# Reading an antibody interface on ribosomal protein uS10

The target is archaeal uS10, a protein of the small ribosomal subunit. The site spans a helix, the following loop and neighbouring strands, mixing hydrophobic side chains, exposed backbone and charges.

Target sequence: MEKARIILIGREVKQVENVCKQIVSVTGKTGAKYSGPIPLPTKQMKIVTRKSPDGEGTETWERWEMRIHKRIVDIDADERSLRQIMRIQVPDGVHIEIELTK

Starting antibody Fv: VH: QVQLQQSGPRLVRPSQTLSLTCAISGDSISSSRVYWSWIRQSPSRGLEWLGRTAVKEFVRNDYAVSVKSRITVNPDTSRNQFTLQLNSVTPEDTALYYCARGPDLRGNGFPTYFDYWGQGTLVTVSS VL: QSALTQPASVSGSPGQSITISCTGTSSDVRYLAGINWYQQHPDKAPKVLLYEDTKRASGVSSRFSGSKSGNTASLTISGLQAEDQADYHCSSTTITKETVFGGGTKLTVL

Predicted structure:
Amino acid sequence: MEKARIILIGREVKQVENVCKQIVSVTGKTGAKYSGPIPLPTKQMKIVTRKSPDGEGTETWERWEMRIHKRIVDIDADERSLRQIMRIQVPDGVHIEIELTK
Amino acid sequence: QVQLQQSGPRLVRPSQTLSLTCAISGDSISSSRVYWSWIRQSPSRGLEWLGRTAVKEFVRNDYAVSVKSRITVNPDTSRNQFTLQLNSVTPEDTALYYCARGPDLRGNGFPTYFDYWGQGTLVTVSS
Amino acid sequence: QSALTQPASVSGSPGQSITISCTGTSSDVRYLAGINWYQQHPDKAPKVLLYEDTKRASGVSSRFSGSKSGNTASLTISGLQAEDQADYHCSSTTITKETVFGGGTKLTVL
């Protein structure tokens, strides 16, 4: 059976984990087998922005750091499960990627 | 009212790079839950999606497998526009090129449809 | 072969109803997003009619309706009018985020 790897990426760990729970809940309803969620290493990113985004006054730059949380869930790639997963409402700041494997 | 205005050359020689620009008015390229796409149309292949970009906290791009090795879609937030670059073109790349906007209604990264389209640019690839 | 299959042409007389099909291949579960439908008149960009199988886009006449049964989506145009003569395209976005279009259907109003 074909497998789907669902990759979740986000800034807020609680949001990412909540989406993972929704995905697992779908598999419970459809009977699809799953593994995970498996946390992957947290990546830190540094972002440089203007301190005055409206452009007021002297241009200044600010650095801050953000953490990128990543989880994977592997499921059986059946139509019913994937269709329901594609209907999940996702909060801003969480990104879903799906990879299909043999 | 959202409008997409295309510009770029209409004739490109084989092996060169096809470059097109789509200027956005009535919306921002950085709008949340929106993707910006390039689509082309030819009599032999019909409508063919090439790629998309979204500017969120960082740029995200998806490309069609058929052109992934040759395509770049670049947002330009300062000019509120995005570009298509398609390298190493052949006569098979002759087509009517469109830019288009597509909403991400569920915020899950799966655009649903294209609600605004540019006027189209017929690009001919020949020597 | 296209991942979304449409008939090459359909025809109907004014006042009739016609249906255009869009079928995903049964061997490819990747086409699970909702089906979108576009109308395209000659020398014009496509205009979205329906999205998510059945939902009409803003400003689209209720003469256009959609349905989906199994692996086949359908666009139905009731009360056919001369201006409905156009090309009709279905599309979807796969779970790997590729957008695909059907081959298109030329509607001729007799």
């Amino acid at each position: 059976m074909e497998k789907a790897r669902i990759i979740l990426i986000g800034r807020e760990v609680k949001q990412v984990e909540n989406v993972c729970k929704q995905i697992v809940s779908v598999t419970g309803k459809t009977g699809a087998k799953y593994s995970g969620p498996i946390p992957l290493p947290t990546k830190q990113m540094k972002i440089v922005t203007r301190k005055s985004p409206d452009g007021e006054g002297t241009e200044t730059w600010e650095r801050w750091e953000m953490r990128i949380h990543k989880r994977i869930v592997d499921i059986d790639a059946d139509e019913r499960s994937l269709r329901q997963i594609m209907r999940i409402q996702v909060p801003d700041g969480v990104h879903i990627e799906i990879e299909l494997t043999k | 009212q959202v409008q997409l205005q295309q510009s770029g050359p209409r004739l490109v020689r084989p092996s060169q790079t096809l470059s097109l620009t789509c200027a956005i008015s009535g919306d921002s390229i950085s709008s949340s839950r929106v993707y910006w796409s390039w689509i082309r149309q030819s009599p032999s292949r019909g409508l063919e999606w090439l790629g998309r970009t979204a500017v969120k906290e960082f740029v995200r791009n998806d490309y069609a497998v058929s052109v992934k090795s040759r395509i770049t879609v670049n947002p330009d937030t300062s000019r509120n526009q995005f570009t298509l670059q398609l390298n190493s073109v052949t006569p098979e790349d002759t087509a009517l090129y469109y830019c288009a906007r597509g909403p991400d209604l569920r915020g899950n990264g799966f655009p649903t449809y294209f609600d605004y389209w540019g006027q189209g640019t017929l690009v001919t690839v020949s020597s | 072969q296209s991942a979304l299959t449409q008939p090459a042409s359909v025809s109907g007389s004014p006042g009739q109803s016609i249906t255009i099909s869009c079928t995903g291949t049964s061997s490819d579960v990747r086409y699970l997003a909702g089906i979108n439908w576009y109308q395209q008149h000659p020398d014009k960009a496509p205009k979205v009619l329906l999205y998510e199988d059945t939902k009409r886009a803003s400003g689209v006449s209720s003469r256009f309706s959609g349905s989906k049964s199994g692996n086949t989506a359908s666009l139905t145009i009731s009360g056919l009018q001369a201006e409905d003569q156009a090309d009709y395209h279905c599309s979807s976005t796969t779970i790997t985020k590729e957008t695909v279009f059907g081959g298109g259907t030329k509607l001729t109003v007799l």

All structures and binding outcomes here are computed, not measured. Numbering runs sequentially along each chain. Antibody residues are marked heavy or light; unmarked residues are the target's. Each candidate is built on and compared with the reference, the best design so far.

## The CDR3 loops and their neighbours

Heavy Arg106 and Asn108 hydrogen-bond to the target's backbone between Met86 and Val90, while light Arg30 grazes Leu100. Do heavy R106Y and N108Y with light R30T leave the target more firmly bound?

Result: No, predicted binding is far less firm, with no reliable pose. Tyrosines may be too bulky for this stretch of backbone.

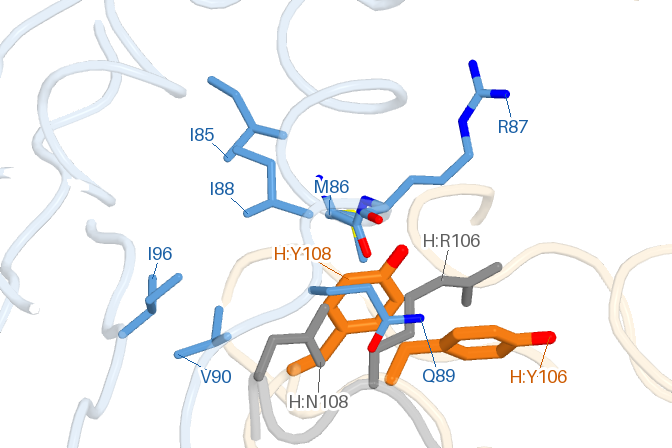
Heavy R106Y and N108Y overlaid on the reference pose, with old side chains gray, new ones orange and target residues, including Met86 and Val90, blue. The close-ups each come from a single predicted structure, whose polar contacts are dashed; the text goes by what most predictions agree on, which may be fewer bonds.

Light Ile95 rests against Met86, Ile98 and Leu100, and light Lys97 bonds to Ile96's backbone. Are light I95R and K97S, with the peripheral light R30H, beneficial?

Result: No, they are predicted to be detrimental. The antibody docks differently, with none of these positions holding contact. Arginine probably suits the hydrophobic patch poorly.

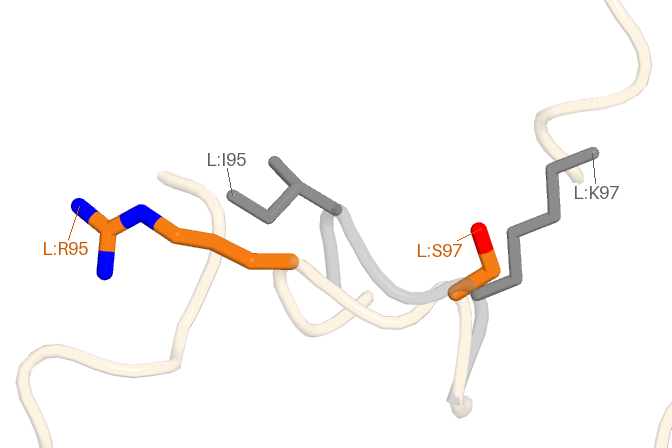
Light I95R and K97S, with the reference overlaid on the new pose.

Heavy Arg60 bonds to His95, heavy Phe110 covers Met86 and Ile98, heavy Gly107 brushes Val90 and Val94, and heavy Leu105 lacks steady contact. Would heavy R60Q, L105G, G107L and F110N strengthen the grip?

Result: No, the modelled grip weakens greatly, and docking becomes uncertain. Lost aromatic packing and crowding at the glycine are both plausible causes.

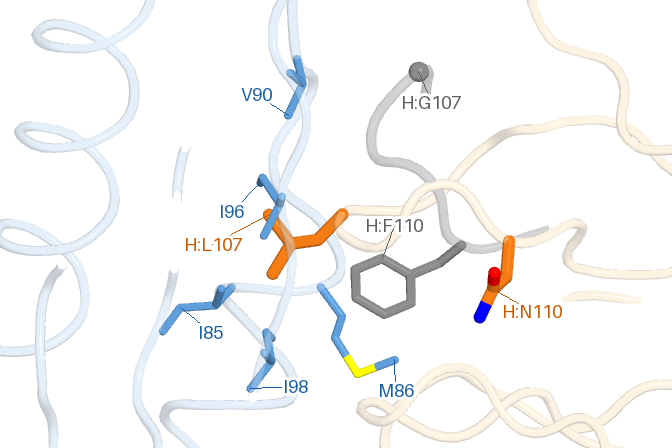
Heavy G107L and F110N overlaid on the reference pose near Met86, Val90 and Ile98.

Heavy R106G and G107V alter the turn beside Val90, light I95F alters a hydrophobic contact, and light E98D changes a noncontacting residue. Is the target held more firmly?

Result: No, far less firmly in the prediction, without a dependable pose. Valine and phenylalanine may overfill closely fitted spaces.

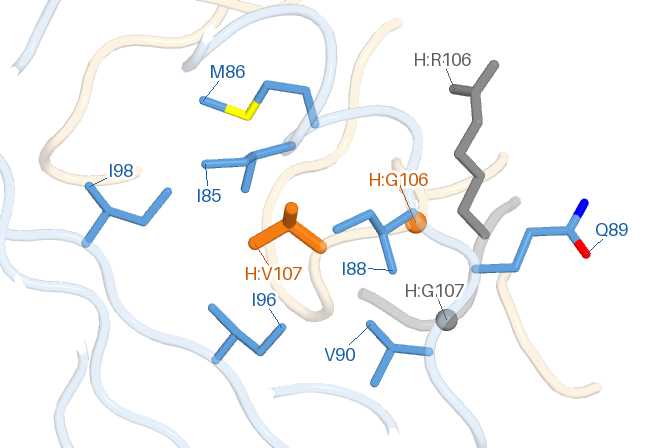
Heavy R106G and G107V near Met86, Gln89 and Val90.

## CDR-L1 and the interface rim

Heavy V55A and K56S and light Y31L and T54S all replace residues without lasting target contacts. Do they benefit engagement?

Result: No, the computed effect is detrimental. Heavy Phe58 gains packing against Ile9 and Ile68, but heavy Arg60 loses His95. The substituted positions remain out of contact, suggesting an indirect effect.

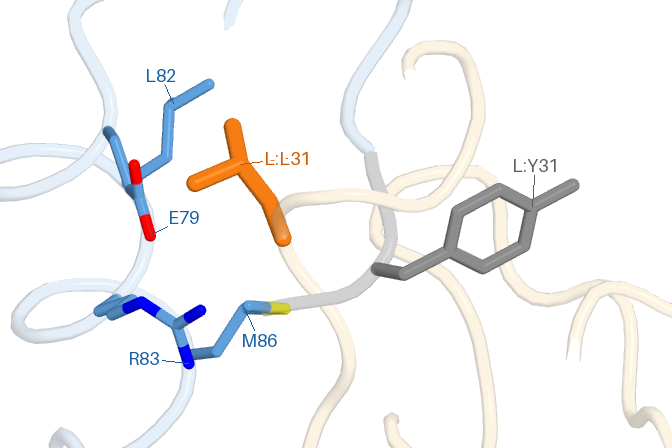
Light Y31L near Glu79, Leu82 and Arg83.

Light Leu32 lies against Glu79 and Leu82. Would light L32M tighten the grip alongside heavy G107F and light R30F and K97N, at positions facing Val90, Leu100 and Ile96 respectively?

Result: No, predicted binding is much weaker, with no convincing placement. One possibility is that phenylalanine cannot fit where glycine sits.

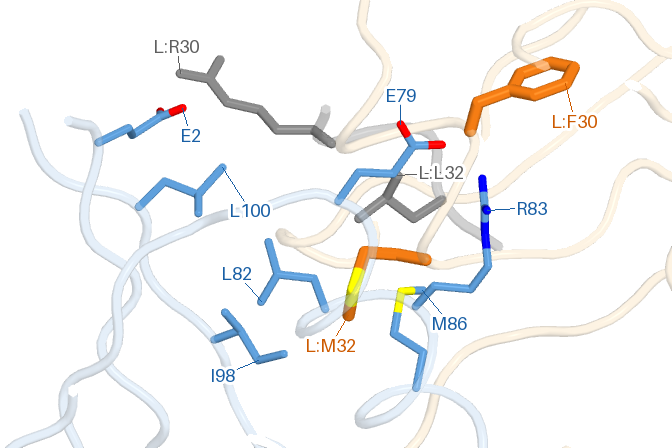
Light L32M and R30F overlaid on the reference pose near Glu79, Leu82 and Leu100.

Heavy Arg33 forms a salt bridge with Asp92 and, like heavy Arg106, bonds to Val90's backbone. Do heavy R33N, R106G and G107V give a firmer hold?

Result: No, the modelled hold is less firm. The pose shifts: heavy Val107 meets Met86 and Arg87, while both arginines' contacts disappear. The valine may push the loop out of register.

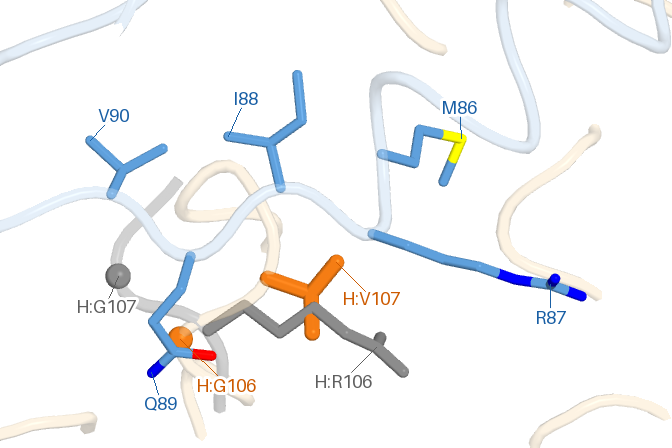
Heavy R106G and G107V near Met86, Arg87 and Val90.

Light Val29 skims Glu2 and Leu82, heavy Arg60 holds His95, and heavy Phe58 has no consistent partner. Can heavy F58V and R60S with light V29R be considered beneficial?

Result: No, they are predicted to be inconsequential, so the reference stays. Light Arg29 gains a salt bridge with Glu2 and a bond to Ala77's backbone, while heavy Ser60 hardly reaches His95. Gains and losses may cancel.

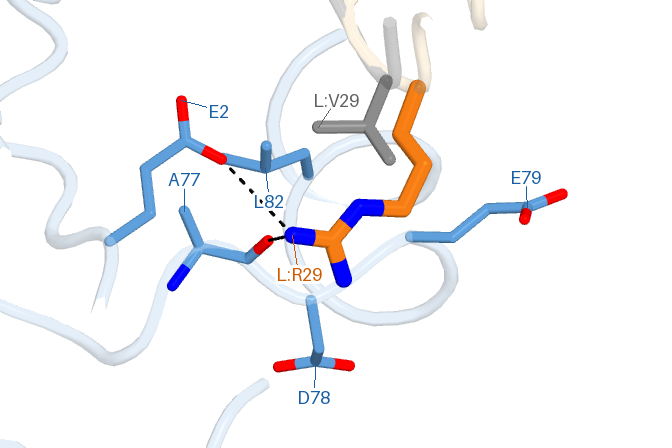
Light V29R near Glu2 and Ala77.

## Around target Met86

Light Ile95 sits on the hydrophobic patch, light Arg30 at its edge and heavy Phe58 out of contact. Would heavy F58I with light R30Y and I95F strengthen binding?

Result: No, computed binding weakens sharply, and no trustworthy pose emerges. This second setback involving light I95F hints that a ring fits poorly there.

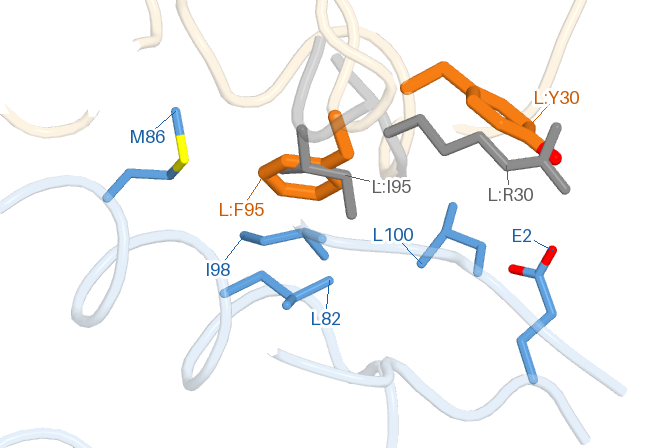
Light I95F and R30Y near Met86, Ile98 and Leu100.

Heavy Asn108 bonds to the backbone of Met86 and Ile88, and light Thr96 just reaches Ile98. Do heavy N108M and light T96I, plus heavy F58S, secure the target more firmly?

Result: No, far less firmly by prediction, with the pose unresolved. Methionine cannot reproduce the amide's hydrogen bonds, which probably contributes.

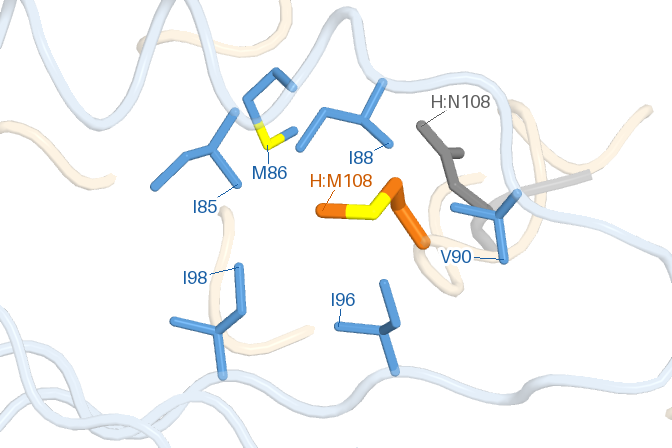
Heavy N108M near Met86, Ile88 and Val90.

Heavy F110G and light L32Y and I95L replace side chains covering the helix and adjacent strand, while heavy R60Q changes His95's partner. Does engagement benefit?

Result: No, modelled engagement suffers. The antibody adopts another pose in which none of these positions makes steady contact, perhaps because its hydrophobic surface no longer matches.

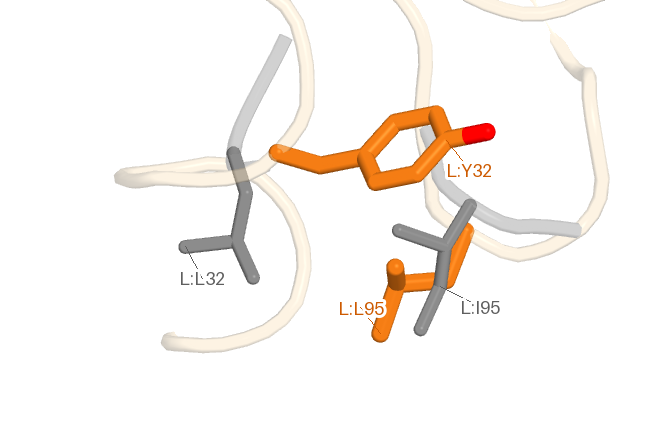
Light I95L and L32Y, with the reference overlaid on the new pose.

Would heavy R106N and N108M, at the backbone-binding positions, improve the grip together with light R30G, which removes a marginal Leu100 contact?

Result: No, the predicted grip weakens. Heavy Asn106 bonds to Met86, Gln89 and Val90, and heavy Met108 nestles among Ile85, Met86, Val90 and Ile96. These gains apparently cannot replace heavy Asn108's hydrogen bonds.

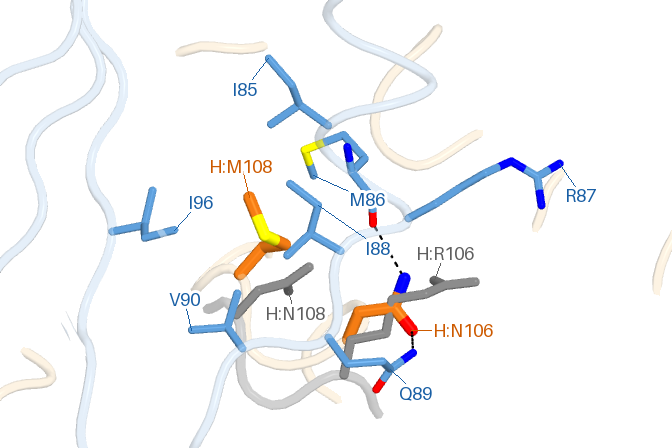
Heavy R106N and N108M near Met86, Gln89 and Val90.

## Charged edges and the helix face

Heavy Glu57 forms a salt bridge with Arg11, and light Leu32 touches Glu79. Do heavy E57D and light L32E, with light R30F beside Leu100, make binding firmer?

Result: No, it is predicted to be far less firm, with no credible pose. Glu79 may repel the new glutamate, and the shorter aspartate may reach Arg11 poorly.

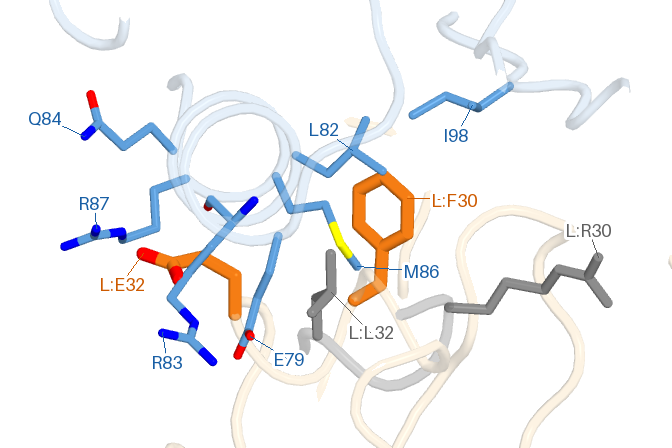
Light L32E and R30F overlaid on the reference pose near Glu79, Leu82 and Arg83.

Heavy R33G, R60K and R106G and light R30G replace arginines facing Asp92, His95, Gln89 and Leu100 respectively. Is that beneficial?

Result: No, it is inconsequential in the model. Those contacts largely fade and heavy Asn108 loses its Ile88 bond, but heavy Phe58 settles against Ile9, Gly10 and Ile68, possibly compensating.

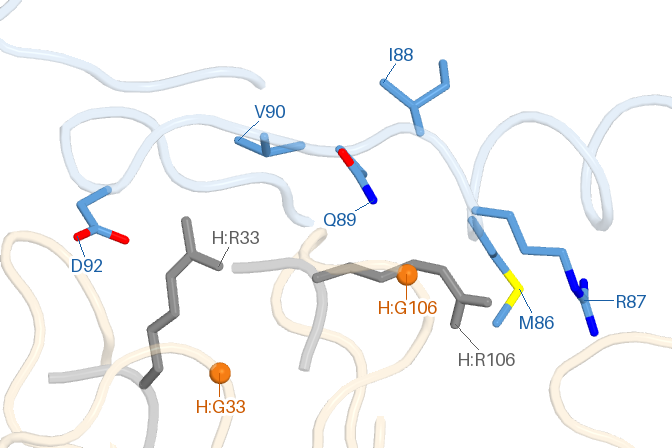
Heavy R106G and R33G near Gln89, Val90 and Asp92.

Heavy R33W and N108G replace two side chains that bond to target backbone, and light L32I reshapes the contact with Glu79 and Leu82. Would the grip strengthen?

Result: No, the computed grip weakens. Heavy Trp33 meets Gln89 and light Ile32 adds Arg83 and Met86, but heavy Gly108 only grazes the target. Packing again seems a poor exchange for hydrogen bonds.

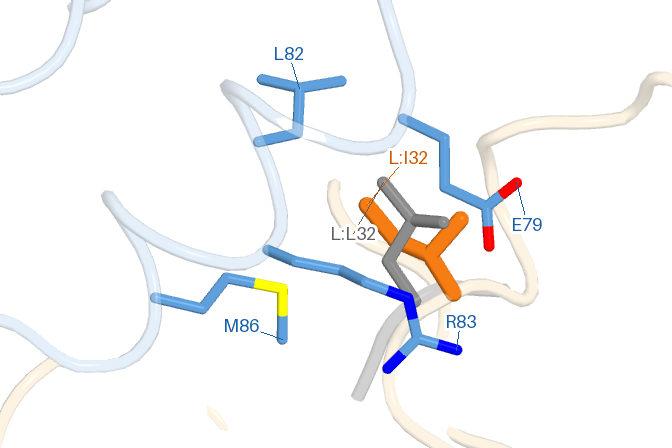
Light L32I near Glu79, Leu82, Arg83 and Met86.

## The flanks of CDR-H3 and nearby loops

Heavy Pro103, heavy Pro111 and light Tyr31 make no sustained target contact. Do heavy P103K and P111I with light Y31L leave the target more firmly bound?

Result: Yes, predicted binding is far firmer, and this candidate becomes the reference. Contacts explain little, since only heavy Ile111 even brushes the target, at Met86 and Arg87. Removing prolines may let CDR-H3 settle better, but no substitution is tested alone.

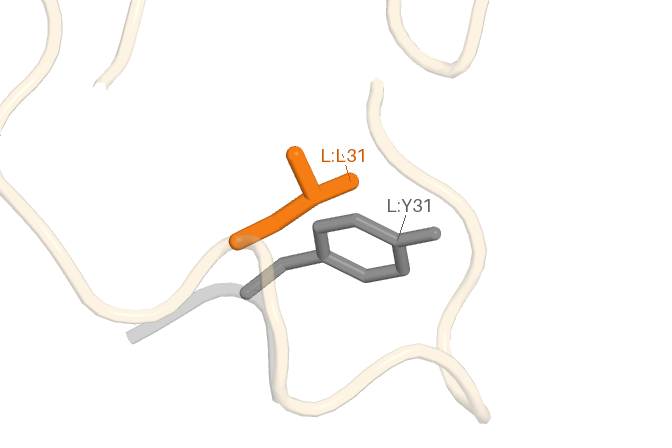
Light Y31L, with no target residue close enough to draw.

Heavy Glu57 now leans on Arg11, while heavy Gly102, heavy Thr112 and light Arg30 lack steady contacts. Are heavy E57P, G102A and T112V with light R30G beneficial?

Result: Yes, they are predicted to be beneficial, and all carry forward. Heavy Pro57 meets Gly93, heavy Phe58 engages Ile9 and His95, and heavy Ile111 presses against Arg87. Subtle loop reshaping may improve the fit.

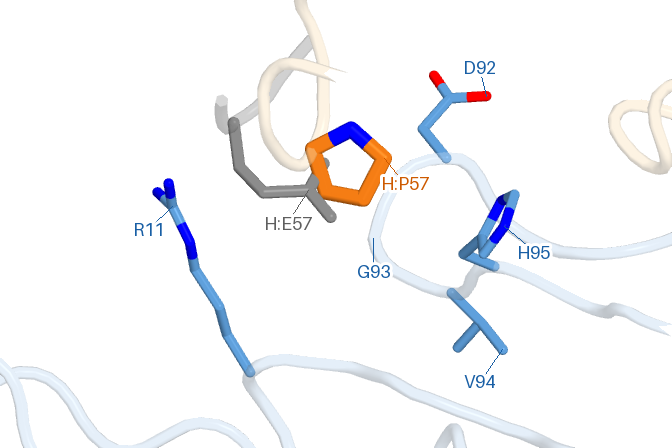
Heavy E57P near Arg11, Gly93 and His95.

Heavy F58Y and I111Y alter two of those new contacts. Light L32D replaces a leucine against Glu79, Arg83 and Met86, and light I95E an isoleucine against Met86 and Ile98. Would these strengthen the grip?

Result: No, modelled binding weakens greatly, leaving no reliable pose. Burying carboxylates against hydrophobic surface is a likely cost.

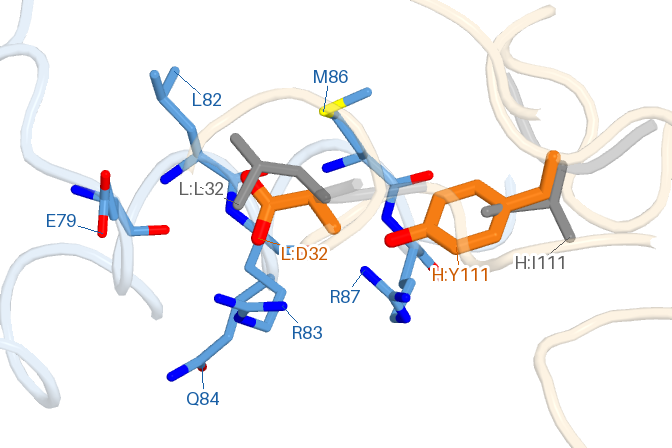
Light L32D and heavy I111Y overlaid on the reference pose near Glu79, Met86 and Arg87.

## The whole interface

The best design carries heavy E57P, G102A, P103K, P111I and T112V with light R30G and Y31L. It has a confidently modelled interface and is predicted to bind far better than the start.

Final sequence: VH: QVQLQQSGPRLVRPSQTLSLTCAISGDSISSSRVYWSWIRQSPSRGLEWLGRTAVKPFVRNDYAVSVKSRITVNPDTSRNQFTLQLNSVTPEDTALYYCARAKDLRGNGFIVYFDYWGQGTLVTVSS VL: QSALTQPASVSGSPGQSITISCTGTSSDVGLLAGINWYQQHPDKAPKVLLYEDTKRASGVSSRFSGSKSGNTASLTISGLQAEDQADYHCSSTTITKETVFGGGTKLTVL

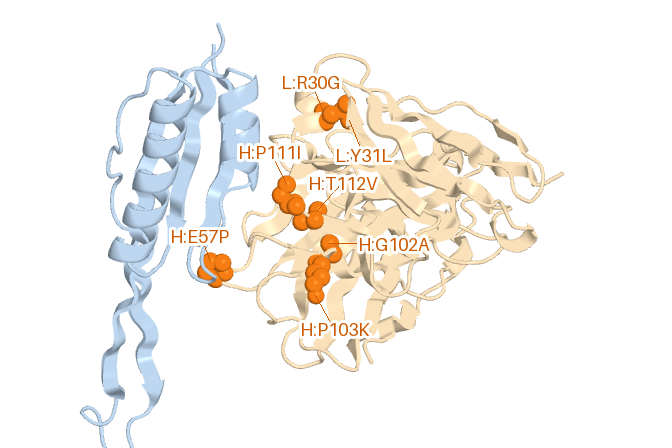
The final complex, with the target pale blue, the antibody pale orange and substituted side chains as orange spheres.

What does uS10 want? Because substitutions come in groups, lessons about single positions are inferences. The predictions favor hydrophobic cover around Met86 and Ile98 from heavy Phe110, light Ile95 and light Leu32. Beside it, they favor tiny heavy Gly107 and the amide of heavy Asn108, which bonds to target backbone. Every candidate altering any of these fares worse.

The polar rim appears more forgiving: heavy Arg33, Arg60 and Arg106 make hydrogen bonds, yet can be replaced together at little predicted cost. Gains come from adjusting surrounding loop residues while preserving the central contacts. The predictions argue against charge on the hydrophobic patch, bulk at heavy position 107, and trading heavy Asn108's hydrogen bonds for extra packing.